Researcher: The target is a DUF721 domain-containing protein from Candidatus Yanofskybacteria.

Target sequence: MFKSIGIITEKRKNFFKNRITKDNSVKDAMEEFLNIFFIKEKKLFKNKITVVISGNNLIISAPNKIVANEMAMRIGELTMIFKKKNLLFDRVIIK

Starting nanobody: QVQLQESGGGLVQAGGSLRLSCAASGSISNINEMGWYRQAPGKEREFVAGIDNDGDTNYADSVKGRFTISRDNAKNTVYLQMNSLKPEDTAVYYCAVDTLFPGRYGGDGWELITYWGQGTQVTVSS

Co-folded model of the target and the binder:
């Protein structure tokens, strides 16, 4: 009866830990991308670029459309960093 | 709105070769990159190789030097030549295309959408 509660809790703990690990891997990949392509502006953007994982989608919020367009122009480089870290998404949105 | 058809999988002995093909049809004008992924039983899907519109290629470390990706632009077809195959290469291989669109909501963003094929089985026996 209540032994099933313990099993469910362990599955939820593992899911949450795996989600935190994936979030950190995406954050690291984003930092790597910014270091390569926006090195001079990185400190200016530190708190203004956000990333959110929603299911199999990644949502990147840029501080303005100029930065969003620059990211889109370099989308291949960004996605290759993700691919080499085995971070796969069905949709990447840059807004 | 992109349809992908893989072919060329099968059973092969270790050390052998196979060539996979993937034909893209439908709304293909916005393709940014075409590539191959694989998924072995009990494992997550992983990147294998990609080729962009300029012909630049990228490979996973595990296949570099053994696999070659190429593209026939006239046929909108991507190929994966797989040489020196190992049992560890056994997987379902998926073709994928990345498409890049201007954002639909407000016009100030971008969407990269990945379309996947149904997959073709590659089995490498010892």
């Amino acid at each position: 009866m209540f032994k099933s509660i313990g099993i469910i809790t362990e599955k939820r703990k593992n899911f949450f830990k795996n989600r935190i690990t994936k979030d950190n891997s995406v954050k690291d990949a984003m930092e790597e991308f910014l270091n390569i392509f926006f090195i001079k502006e990185k400190k200016l953007f530190k708190n203004k670029i956000t990333v959110v994982i929603s299911g199999n989608n990644l949502i990147i919020s840029a501080p303005n459309k100029i930065v969003a367009n620059e990211m889109a122009m370099r989308i291949g480089e960004l996605t290759m960093i993700f691919k080499k870290k085995n971070l796969l998404f069905d949709r990447v949105i840059i807004k | 709105q992109v349809q992908l058809q893989e072919s060329g999988g099968g059973l092969v002995q270790a050390g052998g070769s196979l060539r996979l093909s993937c034909a893209a049809s439908g709304s293909i004008s916005n393709i940014n990159e075409m590539g191959w992924y694989r998924q072995a039983p009990g494992k997550e899907r992983e990147f294998v190789a990609g080729i962009d519109n300029d012909g630049d290629t990228n490979y996973a470390d595990s296949v570099k030097g053994r696999f070659t990706i190429s593209r026939d632009n006239a046929k909108n077809t991507v190929y994966l030549q797989m040489n020196s195959l190992k049992p560890e290469d056994t997987a379902v291989y998926y073709c994928a295309v990345d498409t890049l669109f201007p954002g639909r909501y407000g016009g100030d963003g971008w969407e990269l959408i990945t379309y996947w094929g149904q997959g073709t089985q590659v089995t490498v026996s010892s």

Modeller: All structures and binding effects here are computed estimates that experiments would have to confirm.

Researcher: Numbering each chain sequentially, take Leu112→Arg in the binder's CDR3. The leucine rests against target Ile75 and Val92, pairing backbones with Val92. Tighter or looser?

Modeller: Much looser, by prediction, with no reliable pose. This greasy patch probably cannot accommodate a charge.

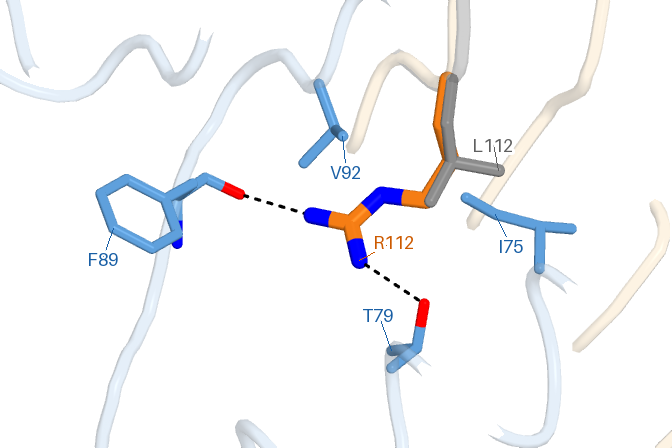
Leu112→Arg near target Ile75 and Val92, with the old side chain gray, the new orange and target residues blue. Each close-up shows one of several predicted models, with close polar atoms joined by dashes; only those that persist from model to model count as bonds in the text.

Researcher: Back on the starting design, Trp110→Asn/Glu111→Trp/Thr114→Lys. Trp110 contacts target Asn69, Ala72 and Ile94, Glu111 grazes Arg91, and Thr114 pairs backbones with Asp90. Does this favour binding?

Modeller: It strongly disfavours predicted binding, leaving no dependable pose. Losing the tryptophan's broad surface is one possible cause.

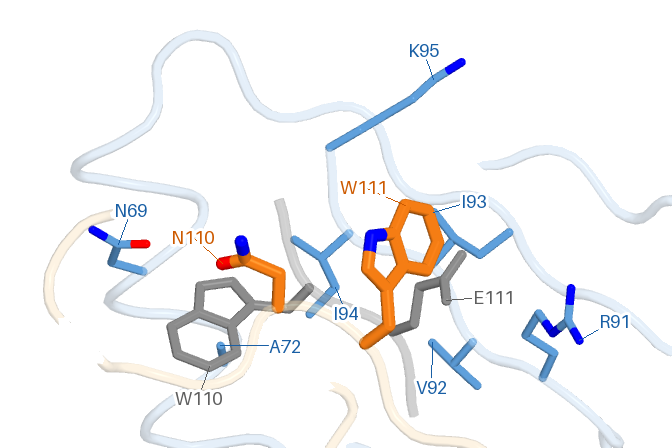
Trp110→Asn/Glu111→Trp overlaid on the earlier pose, near target Asn69, Ala72 and Arg91.

Researcher: Asp98→Glu/Asp108→Gly/Glu111→Val alters CDR3 acids that respectively skim target Lys83, lie against Lys65 and graze Arg91. True or false: binding weakens.

Modeller: True, it is predicted to weaken greatly, and no convincing pose emerges. The three changes cannot be judged separately.

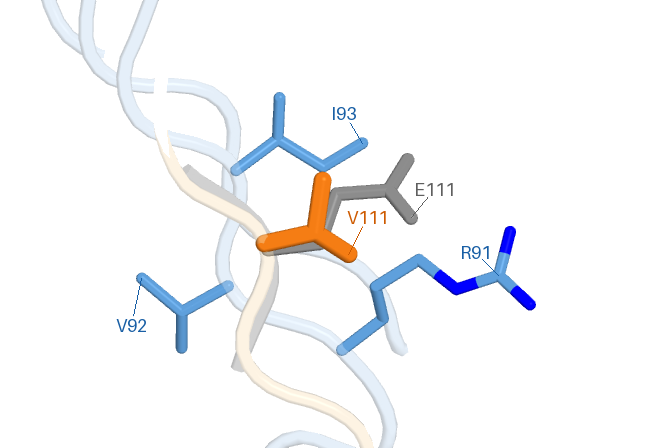
Glu111→Val overlaid on the earlier pose, beside target Arg91, Val92 and Ile93.

Researcher: Asn32→Lys/Glu111→Arg/Leu112→Gln? Asn32, in CDR1, brushes target Ile75, Glu111 lies near Arg91, and Leu112 covers Ile75 and Val92.

Modeller: Far looser in the model, with no trustworthy placement. Polarity at 112 and added positive charge near target Arg91 could both hurt.

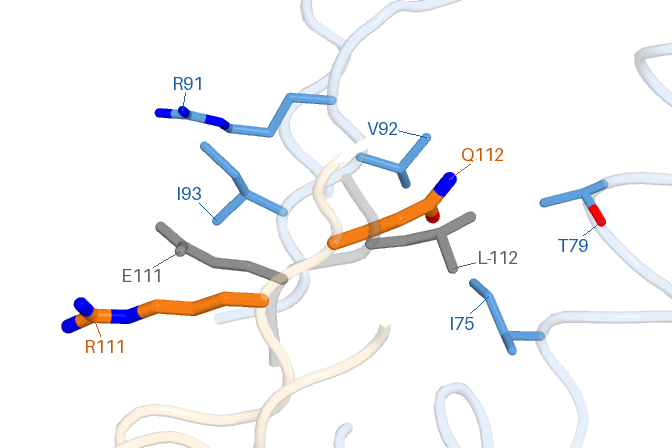
Leu112→Gln/Glu111→Arg overlaid on the earlier pose, near target Ile75, Arg91 and Val92.

Researcher: Comment on Asn32→Tyr/Asp52→Thr. Asn32 hardly reaches target Ile75, and Asp52, in CDR2, has no lasting contact.

Modeller: It favours predicted binding and becomes the best design so far. Tyr32 lies against the target helix at Ile75 and Gly76 and hydrogen-bonds to Thr79. That probably explains the gain, though Thr52, still out of contact, came with it.

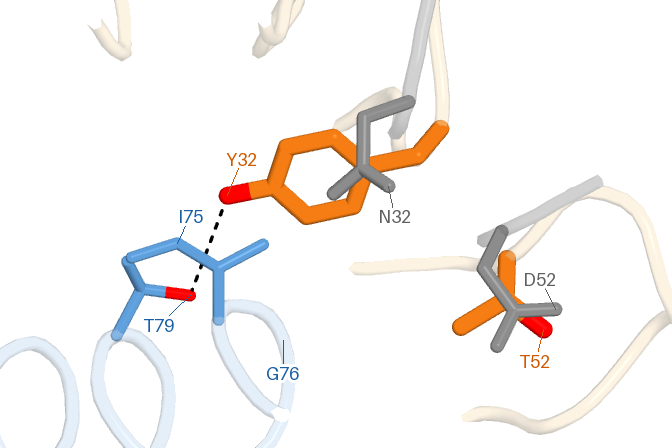
Asn32→Tyr/Asp52→Thr with target Ile75, Gly76 and Thr79.

Researcher: Building on that, Arg104→Lys/Gly106→Asn changes two CDR3 residues without steady target contacts. True or false: binding suffers.

Modeller: True, badly, the model says. Neither new residue makes steady contact, but the pose shifts and Tyr32 loses its bond to target Thr79. Perhaps the loop's shape depends on these positions.

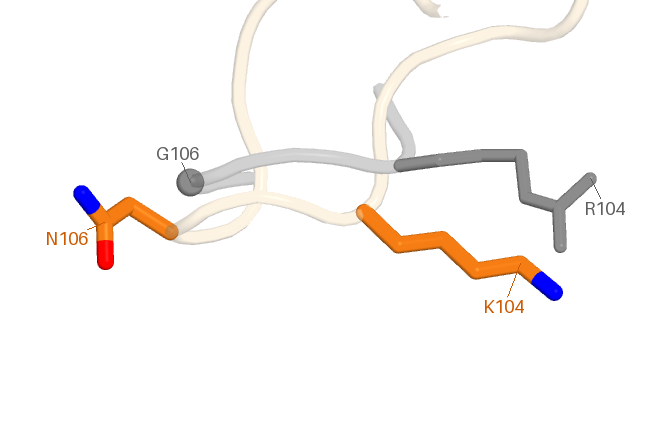
Arg104→Lys/Gly106→Asn, with no target residue close enough to draw.

Researcher: Leu112→Phe/Thr114→Phe, where the old residues meet target Ile75, Val92 and Asp90. Tighter or looser?

Modeller: Predicted far looser, without a credible pose. Phenylalanine is hydrophobic, but these rings may be too bulky for the paired strands.

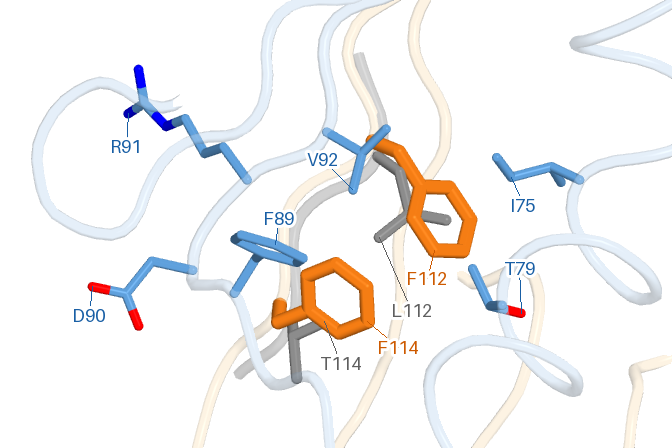
Leu112→Phe/Thr114→Phe near target Ile75, Asp90 and Val92.

Researcher: What about Gly103→Pro/Gly106→Asn/Thr114→Phe? The glycines make no steady contact, while Thr114 sits against target Asp90.

Modeller: It heavily disfavours computed binding. Phe114 keeps the backbone bond and adds target Phe89, but the binder loses contacts with Thr79, Met80 and Lys83. Replacing flexible glycines may distort CDR3.

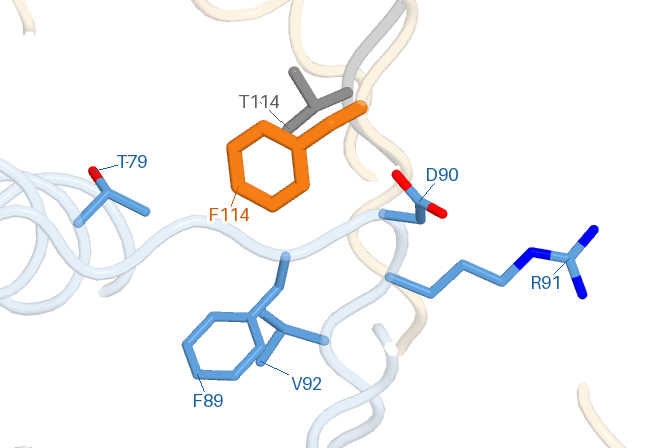
Thr114→Phe beside target Phe89 and Asp90.

Researcher: Leu100→Gln/Gly109→Ala/Trp110→Tyr. Leu100 touches target Ile75, Gly109 skims Ile94 and Lys95, and Trp110 contacts Asn69, Ala72 and Ile94. True or false: binding drops.

Modeller: False; predicted binding is about equal, so the best design so far stays. Tyr110 keeps tryptophan's hydrogen bonds and also touches target Ala68. Gln100 bonds to Ala72's backbone, while Tyr32 slips off Ile75. Gains and losses seem to cancel.

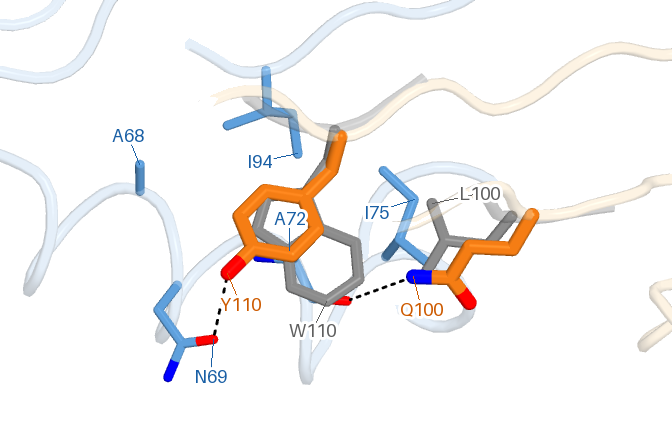
Trp110→Tyr/Leu100→Gln near target Asn69, Ala72 and Ile75.

Researcher: Glu111→Asp/Ile113→Ser? In the best design so far, Glu111 forms a salt bridge with target Arg91, and Ile113 leans on that arginine.

Modeller: Much looser, as modelled. Asp111 retains the bridge, but Ser113 scarcely reaches the target, suggesting that lost packing against Arg91 matters.

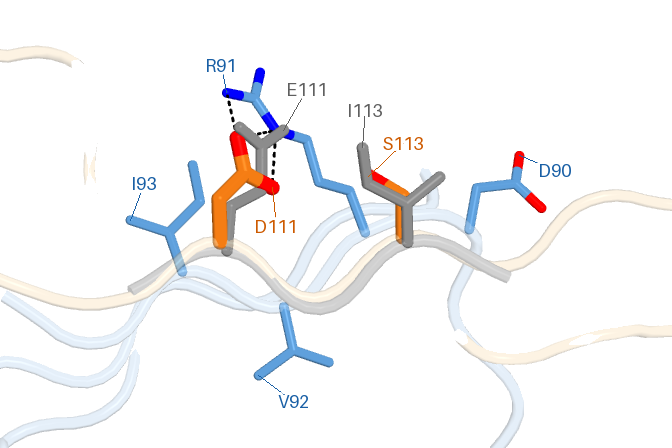
Glu111→Asp/Ile113→Ser near target Asp90 and Arg91.

Researcher: Does Asp98→Gly/Tyr105→Trp favour binding? Asp98 now has a salt bridge to target Lys83, and Tyr105 brushes Ile93.

Modeller: It disfavours predicted binding. Gly98 loses the bridge, Trp105 only grazes target Arg91, and Tyr32's hydrogen bond goes. New contacts elsewhere apparently fail to compensate.

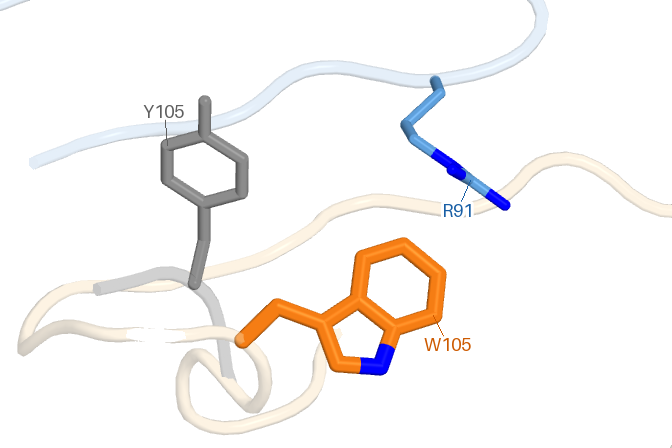
Tyr105→Trp near target Arg91, with the old binder overlaid on the new pose.

Researcher: Asn58→Ser/Asp98→Tyr/Tyr105→Phe. Asn58, in CDR2, rests on target Met80, Asp98 pairs with Lys83, and Tyr105 skims Ile93. True or false: binding falls.

Modeller: True, it is expected to bind less well. Ser58 hardly reaches the target and Phe105 loses touch. Tyr98 lies against Lys83, but a neutral ring probably cannot replace the charge pair.

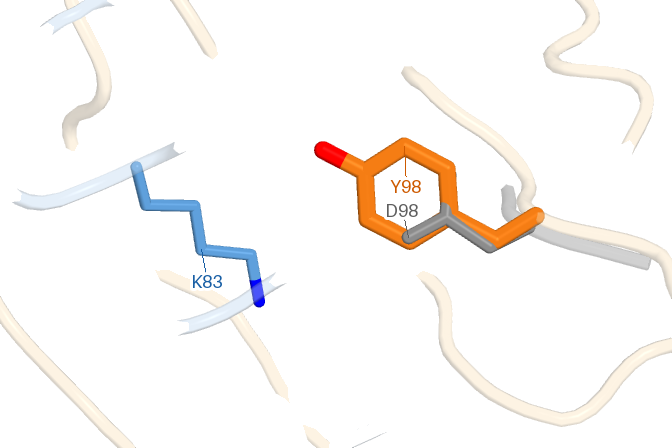
Asp98→Tyr beside target Lys83.

Researcher: Tyr32→Met/Tyr59→Asp/Ile113→Phe. Tyr32 holds target Ile75, Gly76 and Thr79, Tyr59 grazes Lys84, and Ile113 touches Arg91. Tighter or looser?

Modeller: Looser, by prediction. Phe113 still covers target Arg91 and Asp59 gains a backbone hydrogen bond to Lys84, but Met32 loses the helix, the likeliest cost.

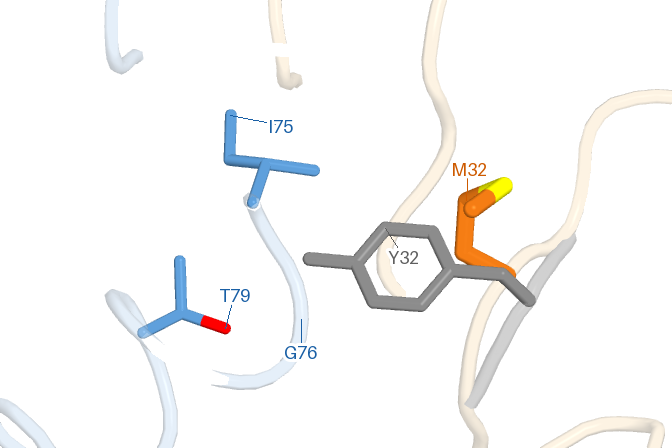
Tyr32→Met near target Ile75, Gly76 and Thr79.

Researcher: Comment on Asp108→Glu/Leu112→Ile/Ile113→Asp. Asp108 pairs with target Lys65, Leu112 covers Ile75 and Val92, and Ile113 rests on Arg91.

Modeller: It favours computed binding and is now the best design so far. Glu108 keeps its salt bridge, Ile112 additionally reaches target Ile94, and Asp113 forms a bridge with Arg91. Binder Asn58 also gains Lys84. Better hydrophobic fit and charge pairing may both contribute.

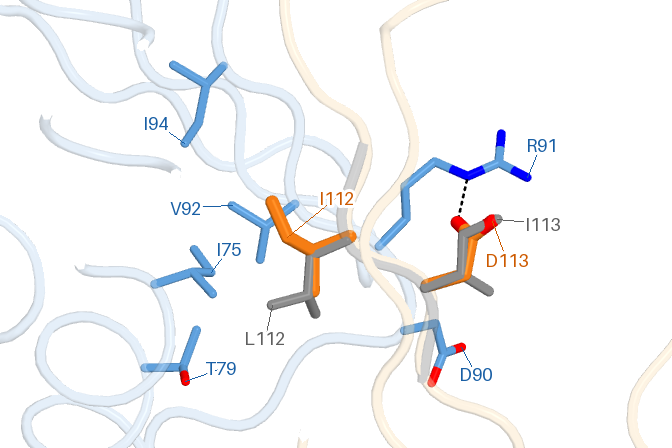
Leu112→Ile/Ile113→Asp near target Ile75, Arg91, Val92 and Ile94.

Researcher: From there, Asn58→Phe/Ile112→Pro. Asn58 touches target Met80 and Lys84, while Ile112 fills the hydrophobic patch and pairs backbones with Val92. True or false: binding declines.

Modeller: True, steeply, in the prediction, and no reliable pose remains. Proline has no backbone NH, so it probably disrupts strand pairing, though Phe58 may contribute.

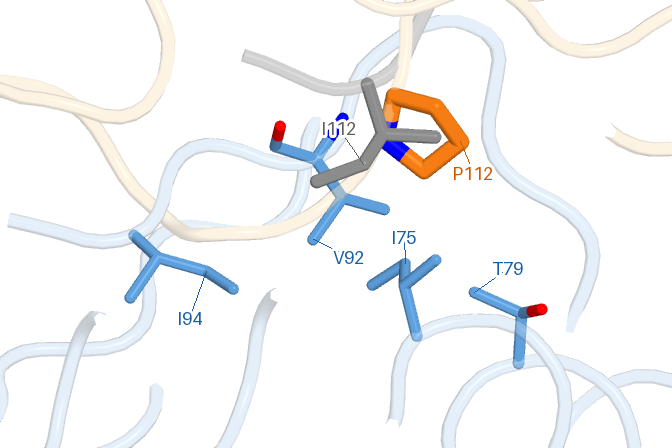
Ile112→Pro overlaid on the earlier pose, near target Ile75, Val92 and Ile94.

Researcher: Tyr32→Met/Glu108→Thr? Tyr32 spans target Ile75, Gly76 and Thr79, and Glu108 pairs with Lys65.

Modeller: Far looser in the model. Met32 touches only target Ile75, and Thr108 meets Lys65 without a charge. Losing both a hydrogen bond and a salt bridge is the likely reason.

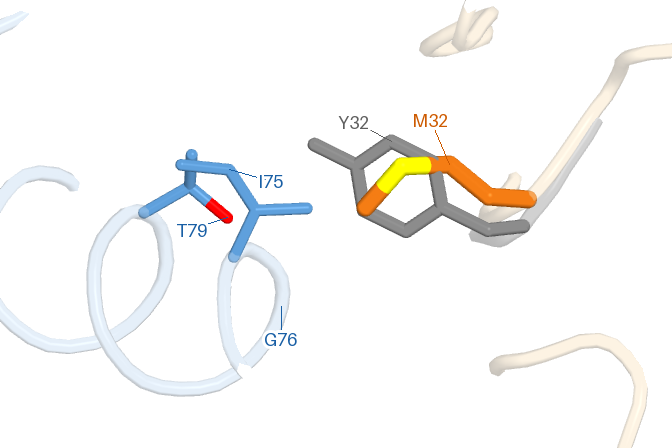
Tyr32→Met beside target Ile75, Gly76 and Thr79.

Researcher: Does Asp98→Gln/Trp110→Phe favour binding? Asp98 pairs with target Lys83, and Trp110 hydrogen-bonds to Asn69 while covering Ala72.

Modeller: It strongly disfavours predicted binding. Gln98 loses the salt bridge, and Phe110 packs but lacks the side-chain hydrogen bond that tryptophan and tyrosine offered. Tyr32's bond goes too, so several losses probably add up.

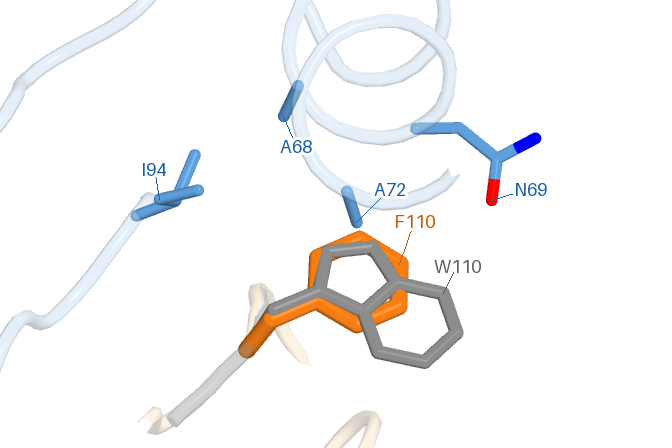
Trp110→Phe near target Ala68, Asn69, Ala72 and Ile94.

Researcher: Glu111→Val alone, where the glutamate now just skims target Arg91, Val92 and Ile93. True or false: binding weakens.

Modeller: False; it is predicted to bind better and is kept. Val111 rests against target Arg91. Valine suits strands, and with Asp113 pairing with that arginine, a second acid may be unnecessary. This change also appeared in an unsuccessful trio, so context matters.

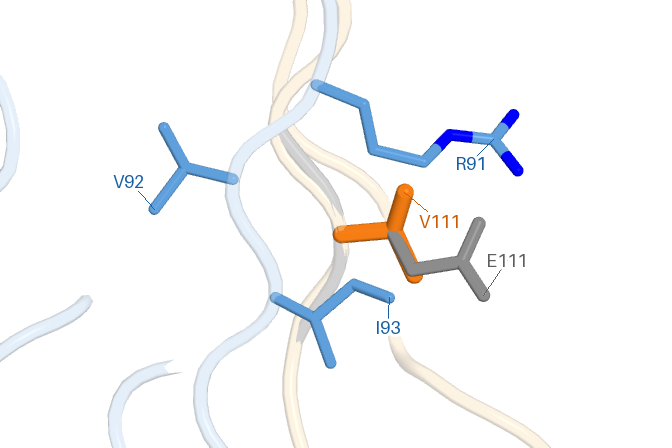
Glu111→Val beside target Arg91, Val92 and Ile93.

Researcher: Which design is best overall?

Modeller: That one, predicted to bind far better than the start. It carries Asn32→Tyr/Asp52→Thr/Asp108→Glu/Glu111→Val/Leu112→Ile/Ile113→Asp.

Final sequence: QVQLQESGGGLVQAGGSLRLSCAASGSISNIYEMGWYRQAPGKEREFVAGITNDGDTNYADSVKGRFTISRDNAKNTVYLQMNSLKPEDTAVYYCAVDTLFPGRYGGEGWVIDTYWGQGTQVTVSS

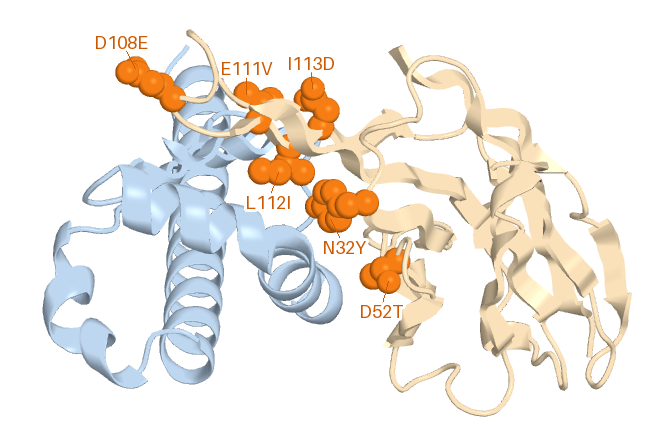
The whole final complex, target pale blue and binder pale orange, with changed side chains as orange spheres.

Researcher: What does this target want from a binder?

Modeller: The predictions favour binder residues 110 to 114 pairing backbones with target Asp90, Val92 and Ile94. They prefer a hydrogen-bonding aromatic at 110, valine at 111, a medium-sized aliphatic at 112 and an acid at 113 facing Arg91. Tyr32 suits the target helix, and acids at 33 and 98 match Lys83. An acid at 108 may help, although its Lys65 contact is not evident in the final model. Framework Tyr37, Arg45 and Phe47 together cover target Met80, Lys83 and Leu88.

The predictions argue against charge at 112 and, less certainly because changes came together, against polar, aromatic or proline residues there, neutralising Asp98, or replacing Tyr32 or Gly106.